# A nanobody against a bacterial chemotaxis protein

The target is a bacterial chemotaxis protein, possibly a single domain of it.

Target sequence: MVTEHRNELNERIDKIEAAYEYMLAYAAQGIESSVGTTQGQEVTAFLHDIETALDGLAGVVTAVAEAKNAEVVDTYRSFIDALETDALKTLGAVRLVLAQGSISSLLIDNLNASIHLRALLTDLFVFDEALK

Starting nanobody, numbered sequentially rather than by an antibody scheme: QVQLVESGGGLVQAGGSLRLSCAASGYIYKFGLNGWYRQAPGKERELVAGISTKSSAAYYADSVKGRFTISRDNAKNTVYLQMNSLKPEDTAVYYCAAVQLRYGFQQYWGQGTQVTVSS

Structure prediction before any mutation:
């Protein structure tokens, strides 16, 4: 159903947004080591939320486009392909960070500045507004 | 554009309290993260507290945890910082800031309000 696909997309966008908001705060706190800290547990959980939200994301986006108007989904194909690429690059960066033994505020600051994460968020926001 | 205006600063004795207010001229729910930063003379600007729109979670610098509380009033387009048990080390210019994720990752800053804590 159209509503089910839109709800799924909204939930994924909300997860990515909430994680990014937390990571902005984490980056600003001057944390040198995440090991054994509540903040480290939280940032790790939010990074995993991003991983979950990215899984199959292009498929969810495609399903929303098809439900809205299947005849014009090919018009959106180039955009959806770009979104999928941005999602894969973001996932790679997130996994690099998750693989570290300690996650500093500086590392998260660099992740937050990553063109891949910001491009992905922009893709999602443009798509969400365009297909309301 | 969006304007942020801080108020509530002033001179207070150690152990005292102040409440800072940050009034926004736009829709405050458009901001992904609202925060209070401070800058003491000769030091870099640092995050004091932040509040997330999506998760409603509040975040605090270790130096202020348990003493400061951030909150939002969406009806008044205002973010507050309740500062209790103030110390001379809290003396700084306090800035309200906001980040709009959905509208090009725009960051907005207020002009700052001076907080001076005397011993």
């Amino acid at each position: 159903m159209v509503t089910e696909h839109r709800n799924e997309l909204n939930e994924r966008i909300d997860k990515i947004e909430a994680a990014y908001e937390y990571m902005l705060a984490y980056a600003a706190q001057g944390i040198e080591s995440s090991v054994g800290t509540t903040q480290g547990q939280e940032v790790t959980a939010f990074l995993h939320d991003i991983e979950t939200a990215l899984d199959g994301l292009a498929g969810v986006v495609t399903a929303v486009a098809e439900a809205k108007n299947a005849e014009v989904v090919d018009t959106y194909r180039s955009f959806i392909d770009a979104l999928e690429t941005d999602a894969l690059k973001t996932l790679g960066a997130v996994r690099l960070v998750l693989a570290q033994g300690s996650i500093s505020s500086l590392l998260i600051d660099n992740l937050n500045a990553s063109i891949h994460l910001r491009a992905l968020l922009t893709d999602l926001f443009v798509f969400d507004e365009a297909l309301k | 554009q969006v304007q942020l205006v801080e108020s509530g600063g002033g001179l207070v004795q150690a152990g005292g309290s102040l409440r800072l207010s940050c009034a926004a001229s736009g829709y405050i729910y458009k901001f992904g993260l609202n925060g209070w930063y401070r800058q003491a003379p000769g030091k870099e600007r640092e995050l004091v507290a932040g509040i997330s729109t999506k998760s409603s979670a509040a975040y605090y610098a270790d130096s202020v945890k348990g003493r400061f509380t951030i909150s939002r009033d969406n009806a008044k387009n205002t973010v507050y910082l309740q500062m209790n048990s103030l110390k001379p080390e809290d003396t700084a210019v306090y800035y309200c800031a906001a980040v709009q994720l959905r509208y090009g990752f725009q960051q907005y800053w207020g002009q700052g309000t001076q907080v001076t804590v005397s011993s």

All structures and changes in binding described here were computed, not measured.

## 1. Val99 to Leu

Val99, in the binder's CDR3, rested against target Leu24. With Leu in its place, predicted affinity was essentially unchanged. The longer side chain only grazed Leu24, and binder Leu33 lost contact with that residue, so the extra bulk apparently bought no better fit. The starting design remained the reference.

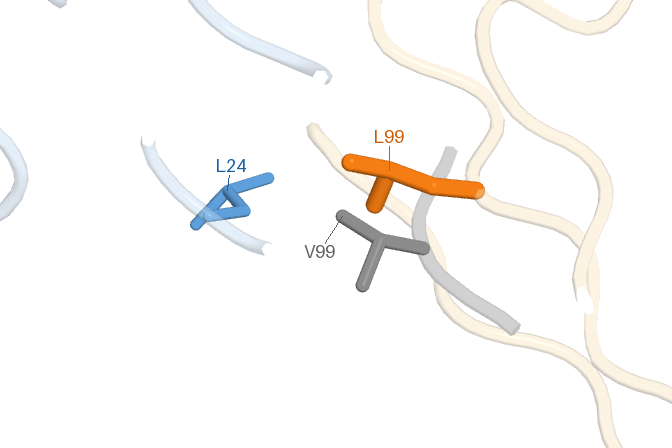
Val99 to Leu beside target Leu24, with the old side chain in gray, the new in orange and target residues in blue. Only one of the repeated predictions is pictured each time, with dashes for its possible hydrogen bonds; the description keeps to bonds found in a majority of the models.

## 2. Gly32 to Ile, Tyr59 to Glu

In CDR1, Gly32 lay at the edge of target Glu21; in CDR2, Tyr59 covered target Tyr22 and Ala25. The pair of changes brought a large predicted loss, and no reliable binding arrangement emerged. Ile may have crowded Glu21, or Glu may have been ill suited to an uncharged patch on an acidic helix.

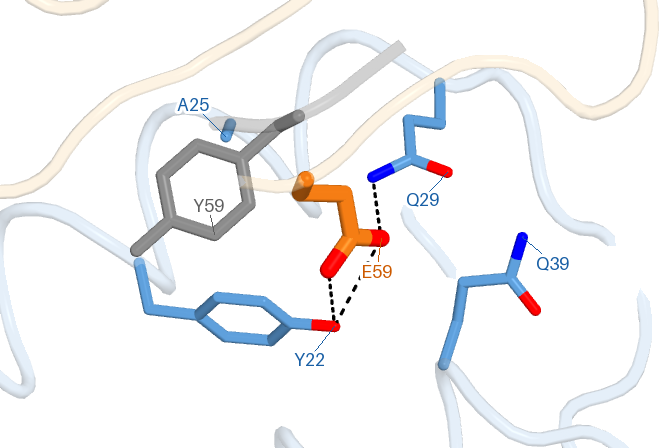
Tyr59 to Glu, with target Tyr22, Ala25, Gln29 and Gln39.

## 3. Leu33 to Ile, Leu101 to Tyr

Leu33 of CDR1 touched target Leu24, while Leu101 of CDR3 met target Tyr20 and Phe125. Predicted affinity held level, leaving the reference in place. Ile33 made no lasting contact. Tyr101 kept Tyr20, exchanged Phe125 for target Glu17 and Glu21, and hydrogen-bonded to Glu21. Lost polar bonds from binder Lys54 and Arg102 may have offset these additions.

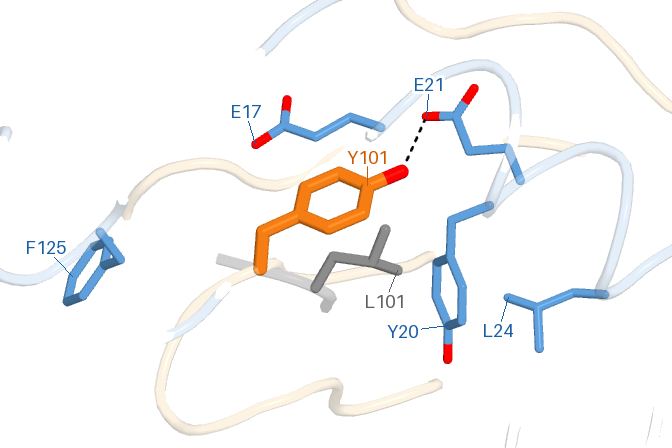
Leu101 to Tyr, with target Glu17, Tyr20, Glu21, Leu24 and Phe125.

## 4. Tyr59 to Lys, Arg102 to Lys

Binder Tyr59 lay over target Tyr22 and Ala25. Arg102, in CDR3, formed salt bridges with target Glu17 and Asp128 and leaned on Phe125. These changes were expected to reduce affinity, and the complex could not be modelled with confidence. Lys retains the charge of Arg but lacks its broad guanidinium group, which may matter here, although the change at 59 could equally have been responsible.

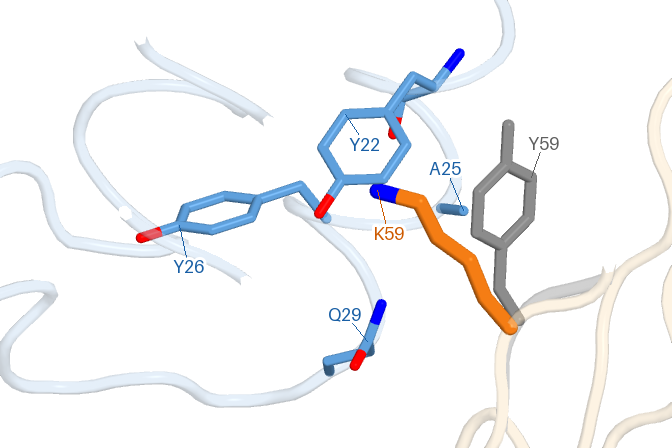
Tyr59 to Lys, laid onto the earlier design's pose, with target Tyr22, Ala25, Tyr26 and Gln29.

## 5. Tyr59 to Ile, Phe105 to Gln

Tyr59, the binder's contact with target Tyr22 and Ala25, was changed along with CDR3's Phe105, which touched target Tyr20, Arg118 and Leu121. There was no appreciable predicted gain or loss, and neither change was kept. Ile59 preserved the old contacts and reached target Gln29; Gln105 retained only Tyr20 but hydrogen-bonded to it. Neither ring appeared indispensable.

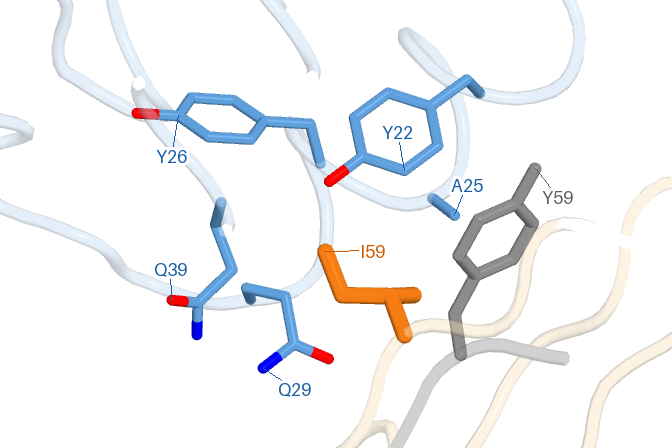
Tyr59 to Ile, with target Tyr22, Ala25, Tyr26, Gln29 and Gln39.

## 6. Phe31 to Ser, Ser52 to Val

Phe31 of CDR1 had no stable partner, and Ser52 of CDR2 hydrogen-bonded to target Glu21. Predicted affinity rose, and this design became the reference.

Ser31 hydrogen-bonded to target Glu17. Val52 still touched Glu21, which gained a hydrogen bond from the backbone of binder Gly32. Binder Tyr59 traded target Tyr22 for Gln29, and binder Asp62 lost its bond to target Gln39. Replacing an idle ring with a hydroxyl near an acid plausibly helped, but the two changes were not tested separately.

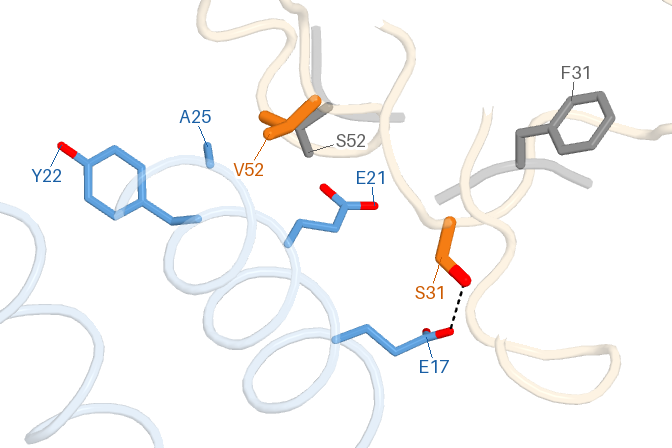
Ser52 to Val and Phe31 to Ser, with target Glu17, Glu21, Tyr22 and Ala25.

## 7. Ser55 to Tyr, Phe105 to Leu

Ser55 of CDR2 just brushed target Glu21, and binder Phe105 sat against target Tyr20, Arg118 and Leu121. The combination was predicted to diminish binding sharply. Leu105 kept the same partners, but Tyr55 reached target Phe46, the nanobody shifted, and its Ser31 and Leu33 lost their contacts. The bulk at 55 may have displaced it.

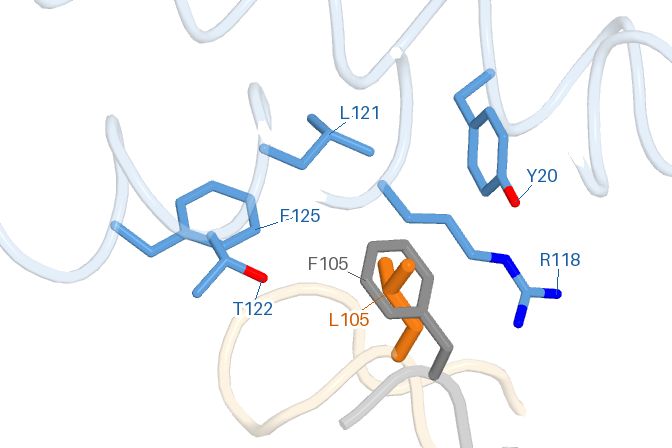
Phe105 to Leu, with target Tyr20, Arg118, Leu121, Thr122 and Phe125.

## 8. Val52 to Ile, Tyr59 to Lys

In CDR2, Val52 touched target Glu21, and Tyr59 spanned target Ala25 and Gln29. A large predicted loss followed. Both new side chains contacted target Tyr22, and Lys59 formed a salt bridge with target Glu42 while abandoning Ala25 and Gln29. The new ion pair, perhaps weakened by exposure to water, apparently could not make up for the altered packing.

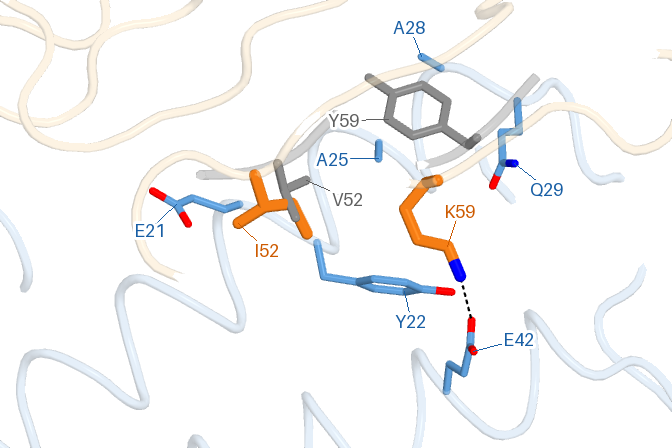
Tyr59 to Lys and Val52 to Ile, with target Glu21, Tyr22, Ala25, Ala28, Gln29 and Glu42.

## 9. Tyr59 to Met, Phe105 to Val

Binder Tyr59 met target Ala25 and Gln29, while binder Phe105 met target Tyr20, Arg118 and Leu121. Predicted affinity fell. Met59 extended its reach to target Tyr22, Tyr26 and Gln39, but Val105 retained only Arg118, and binder Leu33 came away from target Leu24. Wider contact at one site may not have repaid the losses elsewhere.

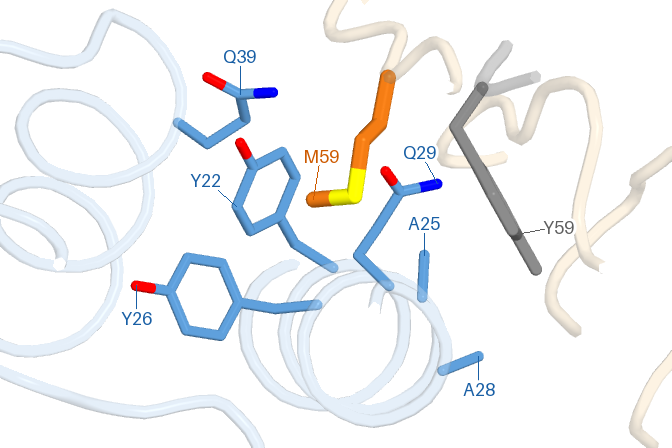
Tyr59 to Met, with target Tyr22, Ala25, Tyr26, Ala28, Gln29 and Gln39.

## 10. Leu33 to Thr, Lys54 to Arg

Binder Leu33 adjoined target Leu24. Lys54, in CDR2, formed salt bridges with target Asp14 and Glu17 and lay along Ala18 and Glu21. The result was a predicted loss. Thr33 still touched Leu24, and Arg54 kept the salt bridges, though it no longer lay snugly against Glu17. Such similar contacts explain little; a hydroxyl beside Leu24 or a bulkier cation could each have carried a cost.

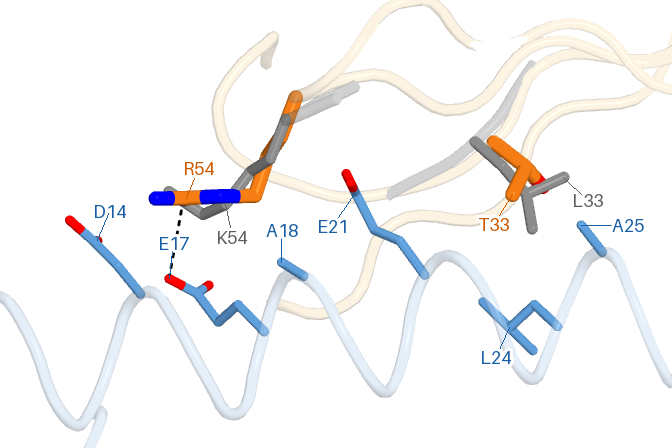
Lys54 to Arg and Leu33 to Thr, with target Asp14, Glu17, Ala18, Glu21, Leu24 and Ala25.

## 11. Ser55 to Arg, Leu101 to Lys

Binder Ser55 had only marginal contact with target Glu21, whereas binder Leu101 nestled among target Glu17, Tyr20 and Phe125. These changes were expected to reduce affinity greatly. Arg55 reached target Ala18 and Phe46 and paired with Asp49; Lys101 paired with Glu17 and Glu21 but left both aromatic rings. As with Tyr55, the nanobody shifted and its Ser31 and Leu33 disengaged, suggesting that charge matching could not replace fit.

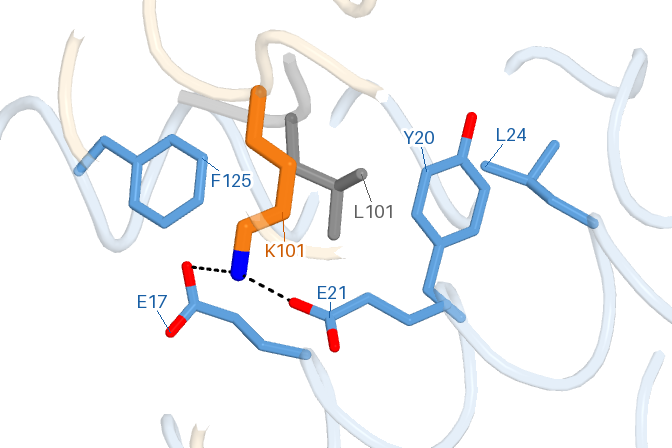
Leu101 to Lys, with target Glu17, Tyr20, Glu21, Leu24 and Phe125.

## 12. Gly32 to Leu, Leu101 to Gly

The backbone of binder Gly32 hydrogen-bonded to target Glu21, and binder Leu101 contacted target Glu17, Tyr20 and Phe125. Predicted affinity dropped steeply, with no dependable model of the complex. As with Ile earlier, position 32 may have had no room for a large side chain, and Gly101 also removed a hydrophobic contact surface.

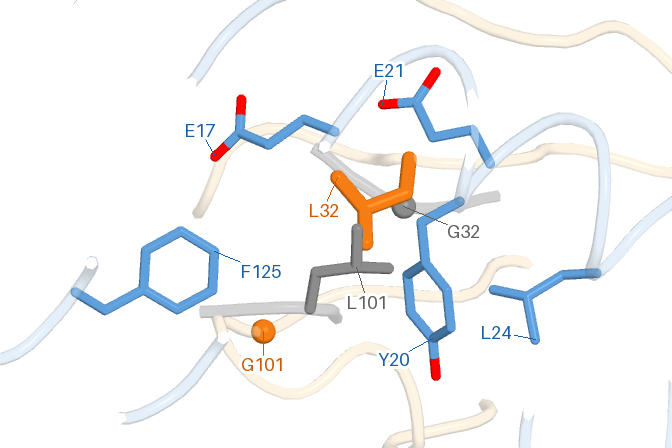
Leu101 to Gly and Gly32 to Leu, with target Glu17, Tyr20, Glu21, Leu24 and Phe125.

## 13. Tyr59 to Ser, Arg102 to Phe

Binder Tyr59 covered target Ala25 and Gln29; binder Arg102 linked target Glu17 and Asp128 beside Phe125. Together the changes were predicted to diminish binding. The nanobody adopted a different pose, in which Ser59 had no consistent partner and Phe102 lay against target Thr122 and Phe125. Giving up both the packing at 59 and the salt bridges probably left the earlier arrangement poorly anchored.

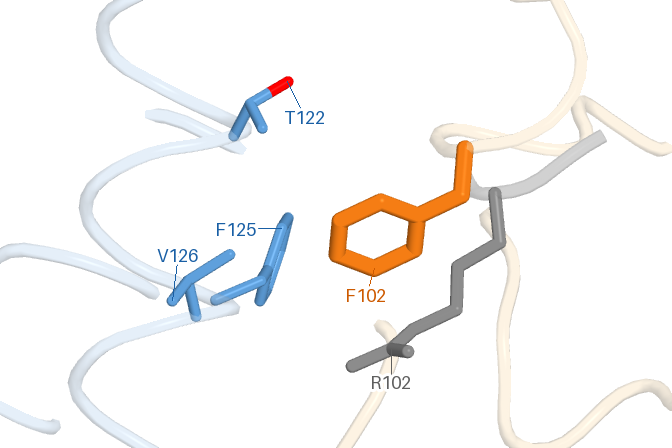
Arg102 to Phe, with the old binder laid onto the new pose, and target Thr122, Phe125 and Val126.

## 14. Ala57 to Val

Ala57, in CDR2, made no sustained contact with the target. This single change was expected to enhance affinity, and the design became the reference. Val57 reached target Tyr22, which binder Tyr59 had left in design 6. Its branched side chain probably covered exposed aromatic surface without disturbing neighboring contacts.

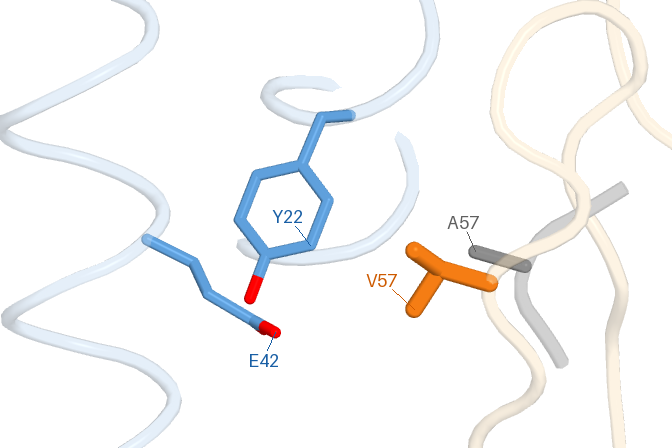
Ala57 to Val, with target Tyr22 and Glu42.

## 15. Lys54 to Arg, Leu101 to Met

Binder Lys54 lay along target Asp14, Glu17, Ala18 and Glu21, forming salt bridges with the first two. Binder Leu101 touched target Glu17 and Tyr20. The predicted loss was large. Yet Arg54 added a salt bridge to Glu21, and Met101 kept its partners while also reaching Glu21. The contacts do not explain this result, although both designs containing Arg54 fared poorly.

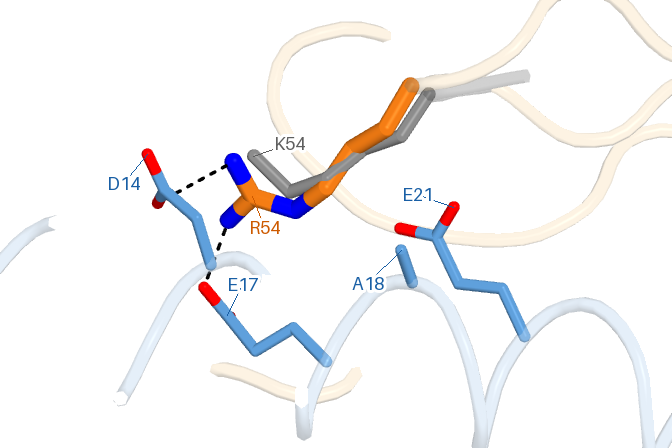
Lys54 to Arg, with target Asp14, Glu17, Ala18 and Glu21.

## 16. Phe105 to Gln

In the reference, binder Phe105 rested against target Tyr20 and Arg118. Gln left predicted affinity about where it was and was not adopted. It stayed against Tyr20 and hydrogen-bonded to both residues, so polar bonds seemed to compensate for the missing ring, consistent with design 5.

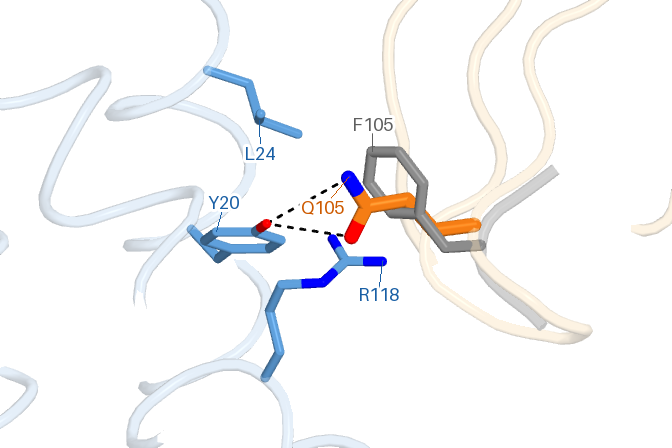
Phe105 to Gln, with target Tyr20, Leu24 and Arg118.

## 17. Leu33 to Val, Tyr103 to Arg

Binder Leu33 touched target Leu24, and Tyr103 of CDR3 skimmed target Glu129. The pair gave a predicted gain and became the reference. Val33 contacted both Leu24 and target Glu21, and binder Leu101 regained target Phe125; Arg103 had no persistent partner. Compact, nonpolar Val may have fitted better than Leu, Ile or Thr, while Arg may have added distant attraction to the acidic surface. Neither was tested alone.

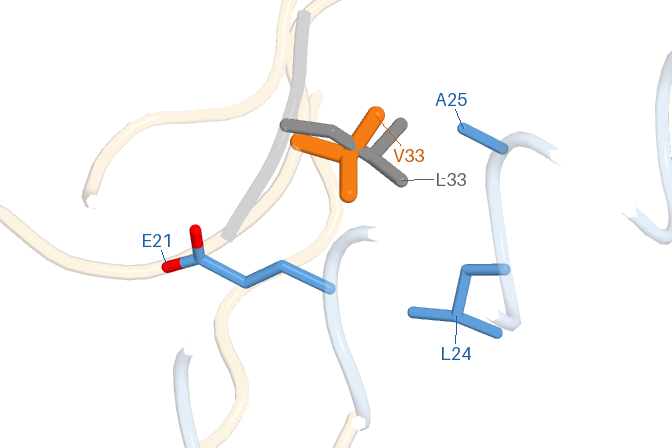
Leu33 to Val, with target Glu21, Leu24 and Ala25.

## What the predictions favor

Design 17 was the best overall, with a confidently modelled interface and a large predicted gain over the start. It carried Phe31 to Ser, Leu33 to Val, Ser52 to Val, Ala57 to Val and Tyr103 to Arg.

Final sequence: QVQLVESGGGLVQAGGSLRLSCAASGYIYKSGVNGWYRQAPGKERELVAGIVTKSSVAYYADSVKGRFTISRDNAKNTVYLQMNSLKPEDTAVYYCAAVQLRRGFQQYWGQGTQVTVSS

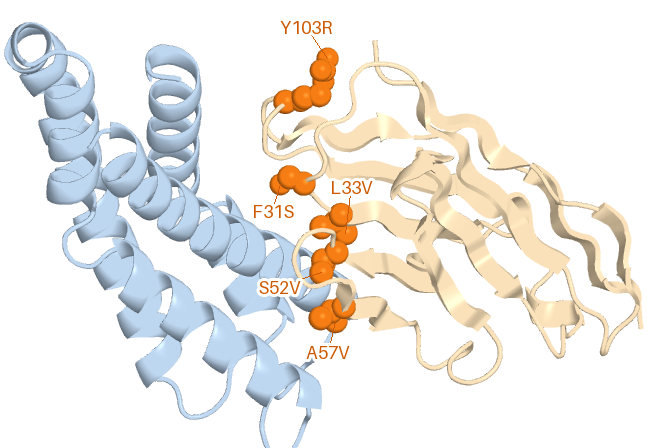
The final complex, with the target in pale blue, the binder in pale orange and side chains that differ from the start as orange spheres.

The predictions favored a binder that met the target's helical acids precisely: Lys54 at target Asp14 and Glu17, Arg102 between target Glu17 and Asp128, the Ser31 hydroxyl at Glu17, and the backbones of Gly32, Thr53 and Lys54 at target Glu21.

Around these bonds they favored modest nonpolar side chains: binder Val33 at target Leu24, Val52 at Glu21, Val57 at Tyr22, and Leu101 at Tyr20 and Phe125. Binder Leu47 and Tyr59 covered the target's stretch from Ala25 to Gln29. Ile appeared tolerable at binder position 59, and either Phe or Gln served at 105, beside target Tyr20 and Arg118.

They disfavored bulk at binder positions 32 and 55, charged or very small residues at 59 and 101, and replacement of Lys54 or Arg102, even with the same charge. These cautions rest on paired changes and remain inferences. Extra salt bridges repeatedly accompanied predicted losses, whereas the clearest single gain came from slightly enlarging an unused side chain to meet a nearby ring.